# Side-chain swaps in a minibinder against a putative pterin-4-alpha-carbinolamine dehydratase

The target is a putative pterin-4-alpha-carbinolamine dehydratase from Streptomyces.

Target sequence: MVATRLDESQIEQRMSGADMADWHRTGDVLRRSIEVYDFSTAVNVVHDIVYHVKTLDRHPEVHIRGNQVSFVIRSDGGLTDTDLELAHRIERAAGSHVRGYA

Starting binder sequence: MEPLVRIESDDLSVELRADPEEYRVELVIRTPNDEWIFIIEGDDDEVSLEDMERFLRRLADELIEYLEERRRRRR

This is the structural model for those sequences.
Amino acid sequence: MVATRLDESQIEQRMSGADMADWHRTGDVLRRSIEVYDFSTAVNVVHDIVYHVKTLDRHPEVHIRGNQVSFVIRSDGGLTDTDLELAHRIERAAGSHVRGYA
Amino acid sequence: MEPLVRIESDDLSVELRADPEEYRVELVIRTPNDEWIFIIEGDDDEVSLEDMERFLRRLADELIEYLEERRRRRR
């Protein structure tokens, strides 16, 4: 199935929730960086995301630097509903591991 | 950057690379339609290069299995 491209108001609506507050958009790119307890936690977060990558058939770029994990979702031709769903699922999987976050 | 592991099949290219000077390990998986990039950077008093490499090898094994299954579904 071809993912549905979103217009600006749809993107803004999808990103307006509190669970998306730490995601940043620049054009057709979504970014999230988190700090977790240690490298083992960073690894576990990335591994937990694999289920969602398989389910959506959509993957982020991933960069682990020590206890920091960065996710980048790039979409040539415009962000789609699948891109935003991936971001939301990453936030759900990673949110409980963020160091210092309530 | 020197390749540690390189695996190629018909439609799948997997490279695991390490750069000891930058204390960095990369996994790149290429298919005809996409490119998967995983980068780990650290320093040697927190995480060994071997541990970073080991994680990316496990990740690669899991993703290769997924990508091969995905390819069969798309045919």

All structures and outcomes here come from a prediction model rather than from measurement, and real binding may differ.

## The binder's helix and fourth strand

What happens when L59A shortens a leucine in the binder's helix to alanine? Predicted affinity decreases sharply. L59 only grazes the target's V46 and V50, yet without it the binder can no longer be placed on the target with confidence. Such light contacts hardly explain the drop, so the leucine may also support the binder's own fold. The starting design remains the current lead.

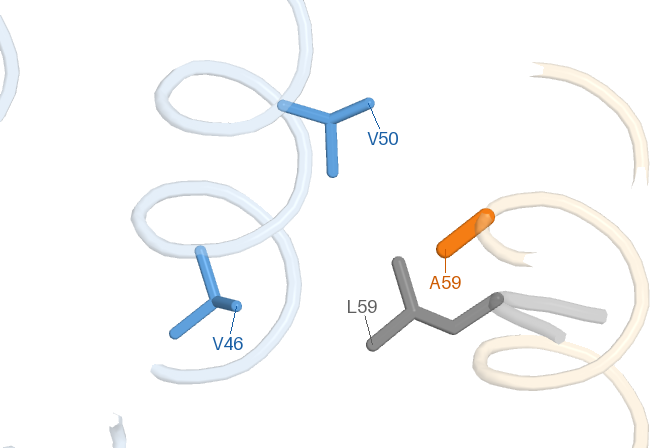
L59A beside target V46 and V50, with the old side chain in gray, the new one in orange and target residues in blue. Throughout, dashed lines are the polar contacts of just the one model drawn; some don't hold up in repeat predictions, and the text doesn't count them.

How does E35H fare, with histidine replacing glutamate in the binder's fourth strand? Computed binding stays about level, and the swap is not kept. A backbone hydrogen bond to the target's H59 gives way to a faint touch, and the binder's E62 loses its salt bridge with target K54. Neither interaction appears decisive here.

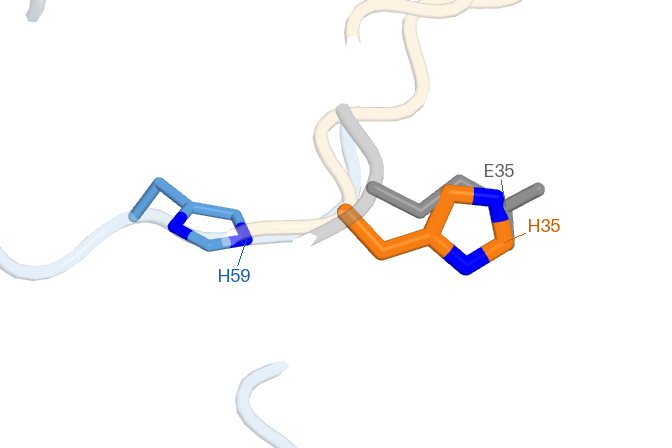
The E35H swap with target H59.

What about E62V, which trades a glutamate in the binder's helix for valine? This swap is predicted to diminish binding and is set aside. The glutamate reaches along the target's helix, hydrogen bonding to H47, resting against V50 and pairing with the positive charge of K54. The short, uncharged valine merely brushes V50 and K54, and the binder's F38 also loses contact with target V46. Since the previous mutant tolerates losing the salt bridge, the cost probably reflects the combined losses, or valine's poor fit in helices.

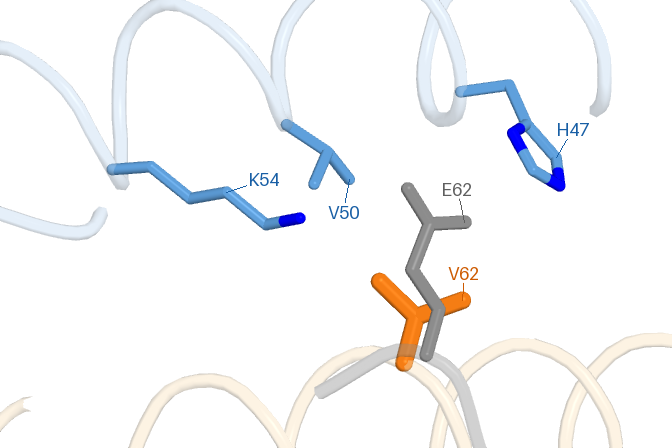
The E62V swap with target H47, V50 and K54.

What does a polar threonine do in the binder's fourth strand, as I39T? Predicted affinity hardly changes, and isoleucine stays. Both residues lie against the target's H63 and form backbone hydrogen bonds with its V62 and I64, although the mutant loses the contact between binder F38 and target V46. The strands pair through their main chains, and threonine shares the beta-branched shape that suits a strand, which probably explains the tolerance.

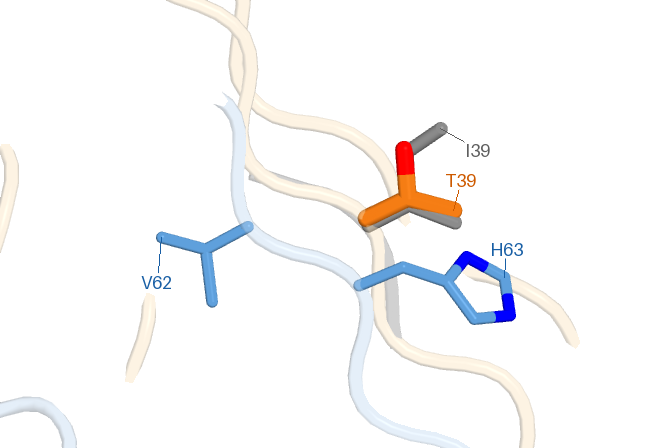
The I39T swap with target V62 and H63.

## Around the target's F39

And if M52I puts isoleucine in place of a methionine in the binder's helix? Computed binding goes down, so the starting design still leads. Either side chain sits against the target's F39, and the contacts do not account for the difference. Flexible methionine may settle against the aromatic ring more easily than a stiff, branched residue can.

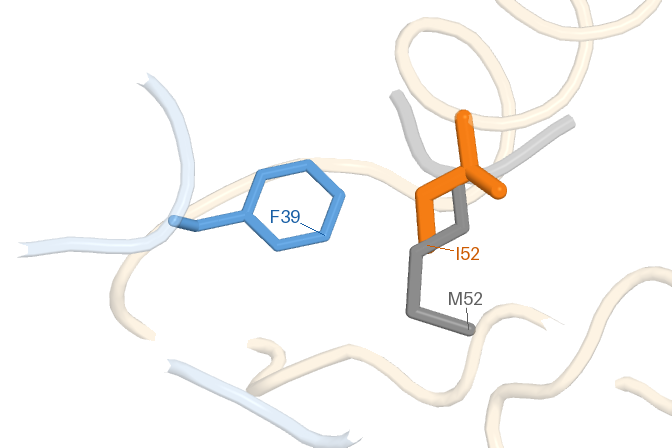
The M52I swap with target F39.

What follows from I40V, which trims one carbon from a side chain in the binder's fourth strand? Predicted affinity increases greatly, and this mutant becomes the current lead. Valine keeps isoleucine's contacts with the target's F39 and I64. The differences appear elsewhere: the binder's F55 now also reaches target H47 and I64, while binder F38 leaves target V46 and binder E62 loses its hydrogen bond to H47. A plausible reading is that the smaller residue lets the hydrophobic surfaces fit together more closely, seating F55 better.

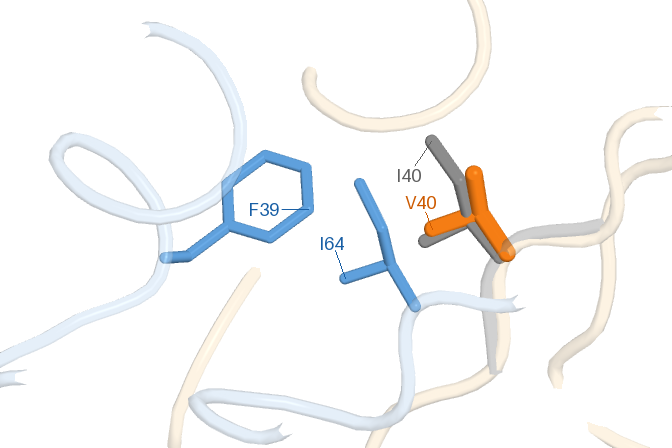
The I40V swap with target F39 and I64.

With V40 carried forward, what does F55A in the binder's helix do? It is predicted to diminish binding severely and is dropped. The phenylalanine ring spans the target's V43, V46, H47 and I64, linking its helix and strand, whereas alanine meets only target F39 and V43. The binder's L59 gains contact with target H47, and its E62 regains a hydrogen bond there, but these apparently cannot replace the burial of a large hydrophobic ring.

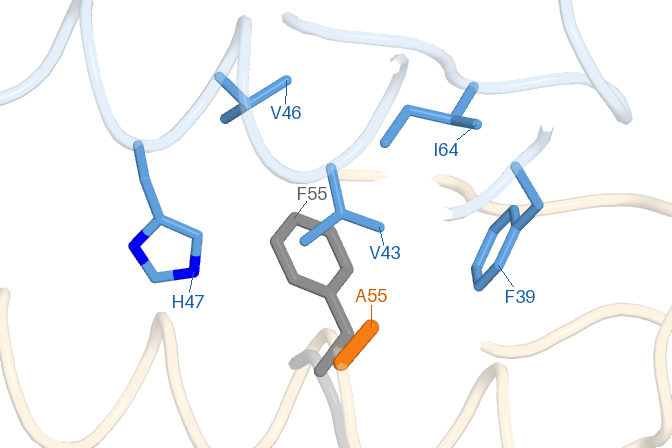
The F55A swap with target F39, V43, V46, H47 and I64.

## Along the paired strands

Where does E35A, in the binder's fourth strand, leave the design? Predicted affinity is essentially unchanged, and the current lead stands. Alanine makes the same backbone hydrogen bond to the target's H59 that glutamate does. Taken with the histidine mutant, this suggests that the side chain at this position contributes little.

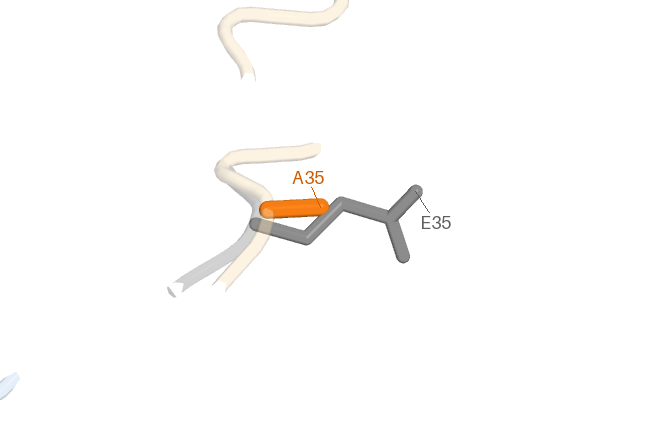
The E35A swap, with no target residue near enough to be drawn.

Next door in the binder, what comes of W36E? Computed binding goes down steeply, so tryptophan is retained. Its broad ring lies against the target's V53 and H59, where the target's helix gives way to a loop. With glutamate, the prediction finds no reliable arrangement of the complex. A smaller, charged side chain presumably cannot cover that surface and is costly to remove from water.

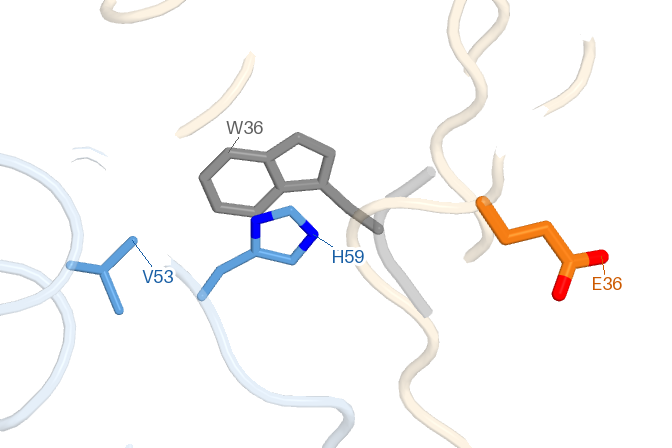
The W36E mutant laid onto the earlier design's pose, with target V53 and H59.

How does the binder's strand respond to the aromatic ring of V40Y? Predicted affinity decreases by a wide margin, and valine stays. Valine nestles against the target's F39 and I64, while the tyrosine mutant's placement is too uncertain for its contacts to be read. Valine does better here than either the larger isoleucine or the much larger tyrosine, which points to a tight space suited to a small hydrophobic group.

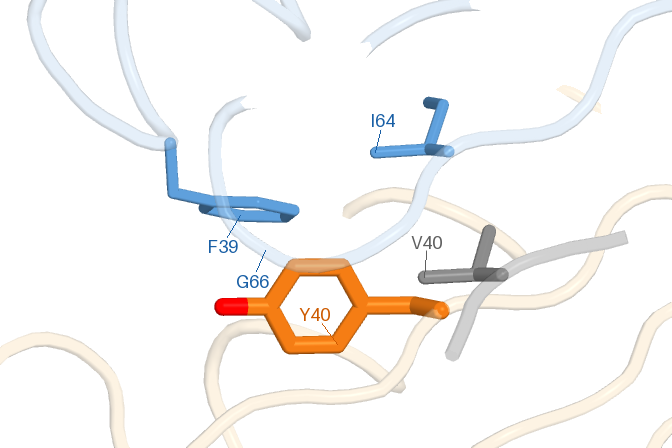
The V40Y swap with target F39, I64 and G66.

## The polar flanks of the site

What if Y66H exchanges one ring for another in the binder's helix? The swap is predicted to diminish binding greatly and is not adopted. Like tyrosine, histidine leans on the target's K54 and hydrogen bonds to its D57, so the contacts leave the result unexplained. Tyrosine's larger, less polar ring may cover the lysine's hydrocarbon stem more fully.

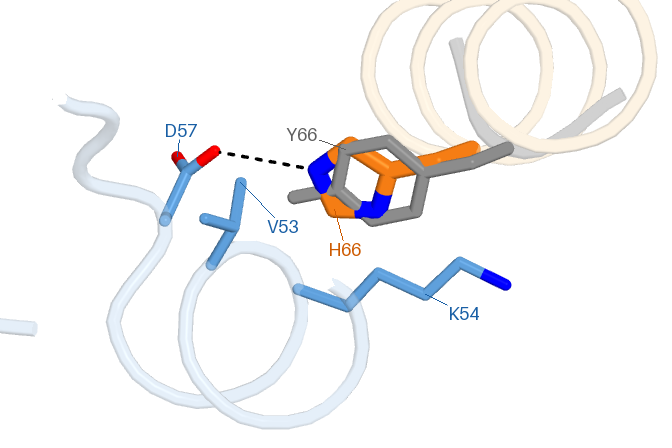
The Y66H swap with target V53, K54 and D57.

At the end of the binder's fourth strand, what is the effect of E41W? Computed binding goes down, and the current lead is unchanged. Glutamate touches and hydrogen bonds to the target's H63 and forms a salt bridge with its R65. Tryptophan lies against both and preserves the backbone hydrogen bonds to target I64 and G66, but the side-chain hydrogen bond and charge pairing vanish. Its bulk seems an incomplete substitute for them.

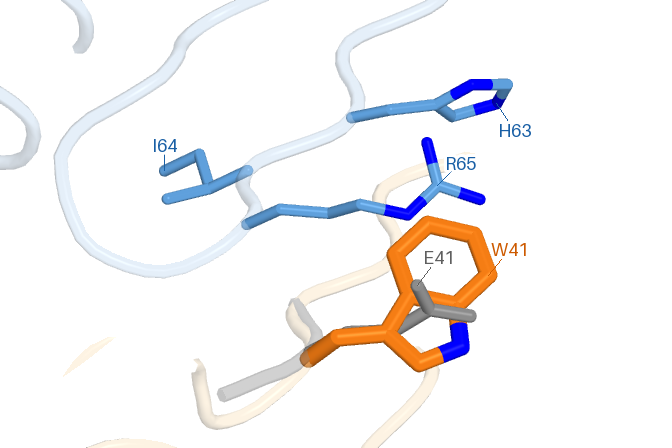
The E41W swap with target H63, I64 and R65.

And phenylalanine at the same position, E41F? Predicted affinity decreases sharply relative to the current lead, so glutamate remains. The backbone bonds to target I64 and G66 again survive, and the ring rests on R65. This time, however, contact with target H63 disappears along with the salt bridge. That further loss may be why phenylalanine costs more than tryptophan.

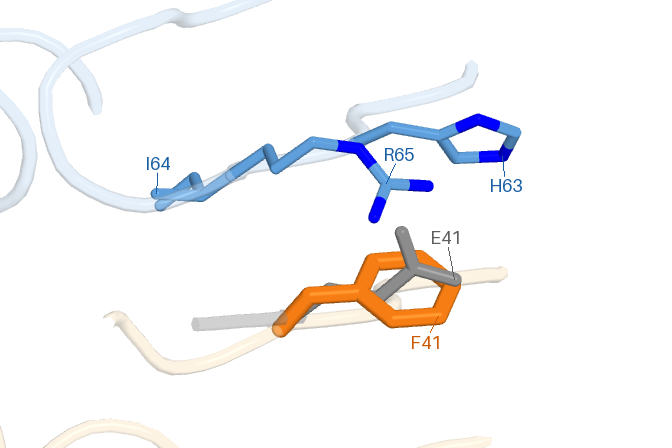
The E41F swap with target H63, I64 and R65.

What happens when R58S replaces an arginine in the binder's helix with serine? Computed binding holds roughly steady, and the swap is not carried forward. Arginine has no consistent partner on the target, and serine only skims the target's H47. The long, positive side chain therefore seems to add little to this interface.

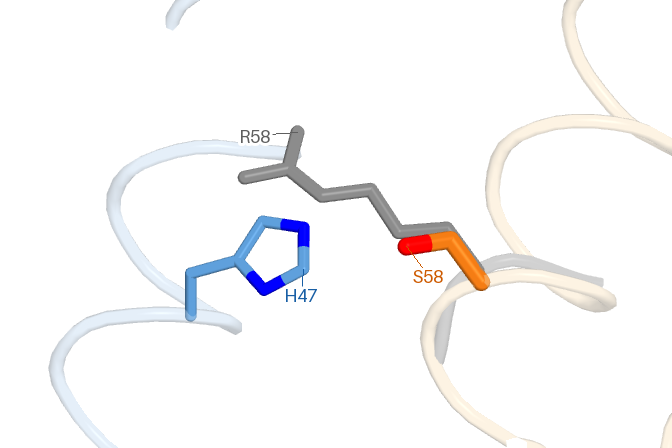
The R58S swap with target H47.

In the loop after the binder's fourth strand, what does D43V bring? It is predicted to boost binding, and the mutant, carrying both I40V and D43V, becomes the current lead. Aspartate makes no lasting contact with the target, whereas valine settles against the target's R65 and G66. An acid might seem the natural neighbor for arginine, but arginine also has a hydrocarbon stem, and glycine leaves its backbone accessible. Valine probably helps by covering this surface and extending the interface.

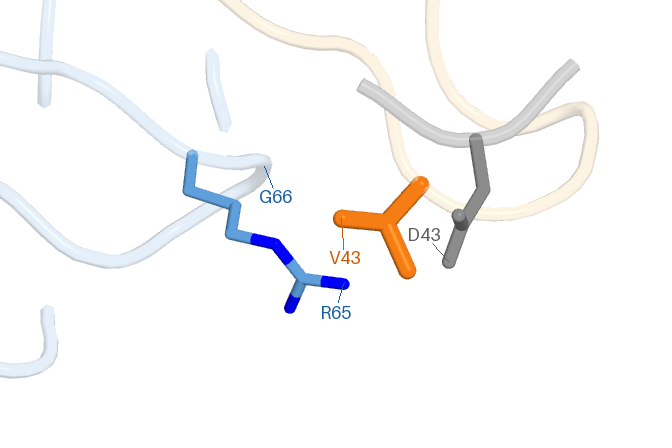
The binder's D43V swap with target R65 and G66.

## Across the target's helix and strand

With the new loop residue in place, how does the binder take Y66H? Computed binding again goes down steeply, and tyrosine is kept. Histidine preserves the contact with target K54 and the hydrogen bond to D57, and the binder's R70 even gains packing against D57. The contacts still offer no explanation, but the same result in both backgrounds suggests that tyrosine's size or shape matters beyond its hydrogen bond.

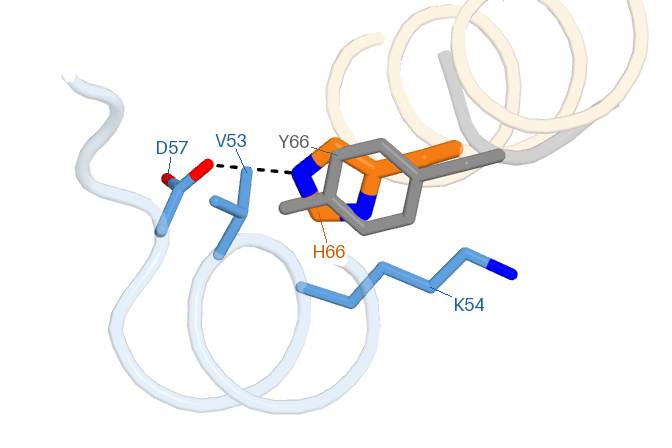
The Y66H swap beside target V53, K54 and D57.

What does I39T do in the strand of this lead? Predicted affinity stays about where it is, so isoleucine remains. The backbone pairing with target V62 and I64 is intact, and threonine now hydrogen bonds to target H63, which isoleucine simply lies against. The polar and nonpolar contacts appear to be a roughly even trade, perhaps because a hydroxyl must give up bonds to water to make a new one.

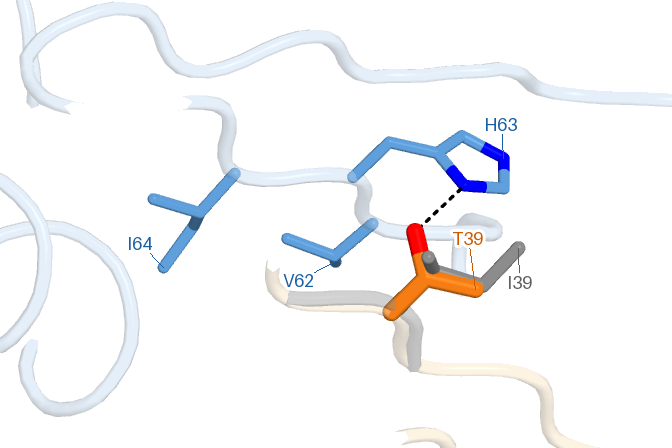
The I39T swap with target V62, H63 and I64.

How about L59N, which puts a polar amide of roughly leucine's size in the binder's helix? This swap is predicted to diminish binding heavily and is discarded. Where leucine lightly touches the target's V46 and V50, asparagine sits against its H47 and hydrogen bonds to that residue's backbone.

Other contacts shift as well. Binder W36 gains packing and a hydrogen bond at target P60, and binder F38 returns to target V46. Meanwhile the binder's D34, V43 and F55 lose their respective contacts with the target's H59, R65 and H47. Such scattered changes suggest that the polar group alters how the whole binder sits.

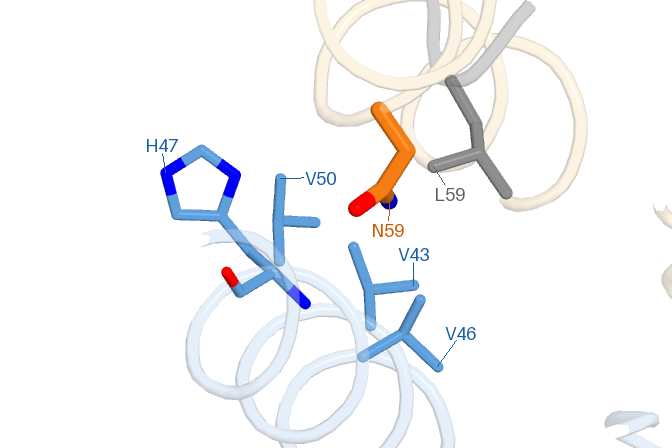
The L59N swap with the target's V43, V46, H47 and V50.

What does the longer amide of L59Q do there? Predicted affinity decreases greatly, and leucine stays. Glutamine exchanges the light contacts with target V46 and V50 for a hydrogen bond to H47, and binder Y66 gains one to the backbone of target K54. No contacts are lost elsewhere, so the rearrangement seen with asparagine cannot be the general explanation. Alanine, asparagine and glutamine all lack leucine's hydrophobic bulk, which may be needed to brace the binder's helix against its sheet.

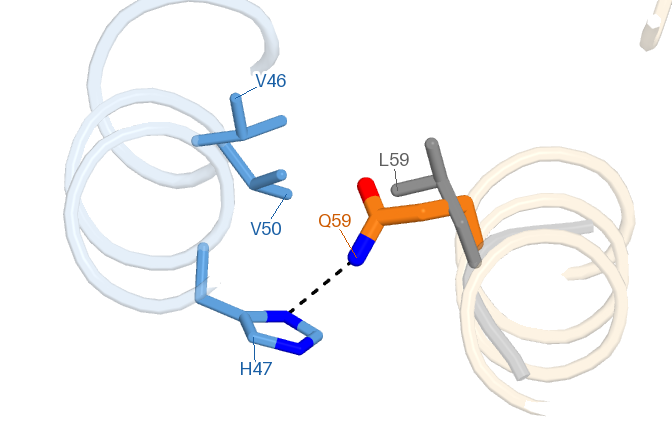
The L59Q swap with target V46, H47 and V50.

## What the target wants from a binder

The best design overall carries I40V and D43V, and its predicted affinity is far higher than that of the starting design.

Final binder sequence: MEPLVRIESDDLSVELRADPEEYRVELVIRTPNDEWIFIVEGVDDEVSLEDMERFLRRLADELIEYLEERRRRRR

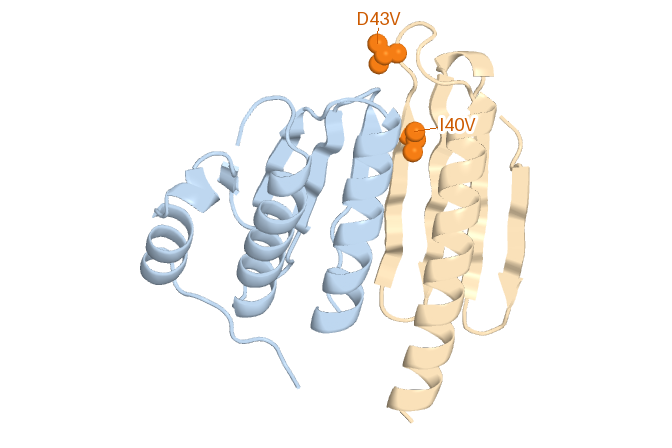
The whole final complex, with the target in pale blue, the binder in pale orange and the side chains changed by I40V and D43V as orange spheres.

The predictions favor a binder whose strand pairs, through the backbone of positions 37, 39 and 41, with the target's V62, I64 and G66, while its helix covers the target's helix. Between them, hydrophobic size appears to count. A small valine at binder position 40 suits target F39 and I64, and a large ring at 55 bridges the target's helix and strand. Tryptophan is favored at binder position 36, methionine at 52 and leucine at 59, even though that leucine scarcely meets the target.

Around the edges, the predictions favor glutamate at binder position 41 for target H63 and R65, valine at 43 for target R65 and G66, glutamate at 62 for target V50 and K54, and tyrosine at 66 for target K54 and D57. The binder's R70 and R74 also pair with D57, though neither is tested. Binder positions 35, 39 and 58 tolerate the swaps tried.

The predictions argue against extra bulk at binder position 40, alanine at 55, an acid at 36, aromatic rings at 41, histidine at 66, and beta-branched residues at 52 or 62. They also disfavor small or polar residues at 59, even those that add a hydrogen bond to the target.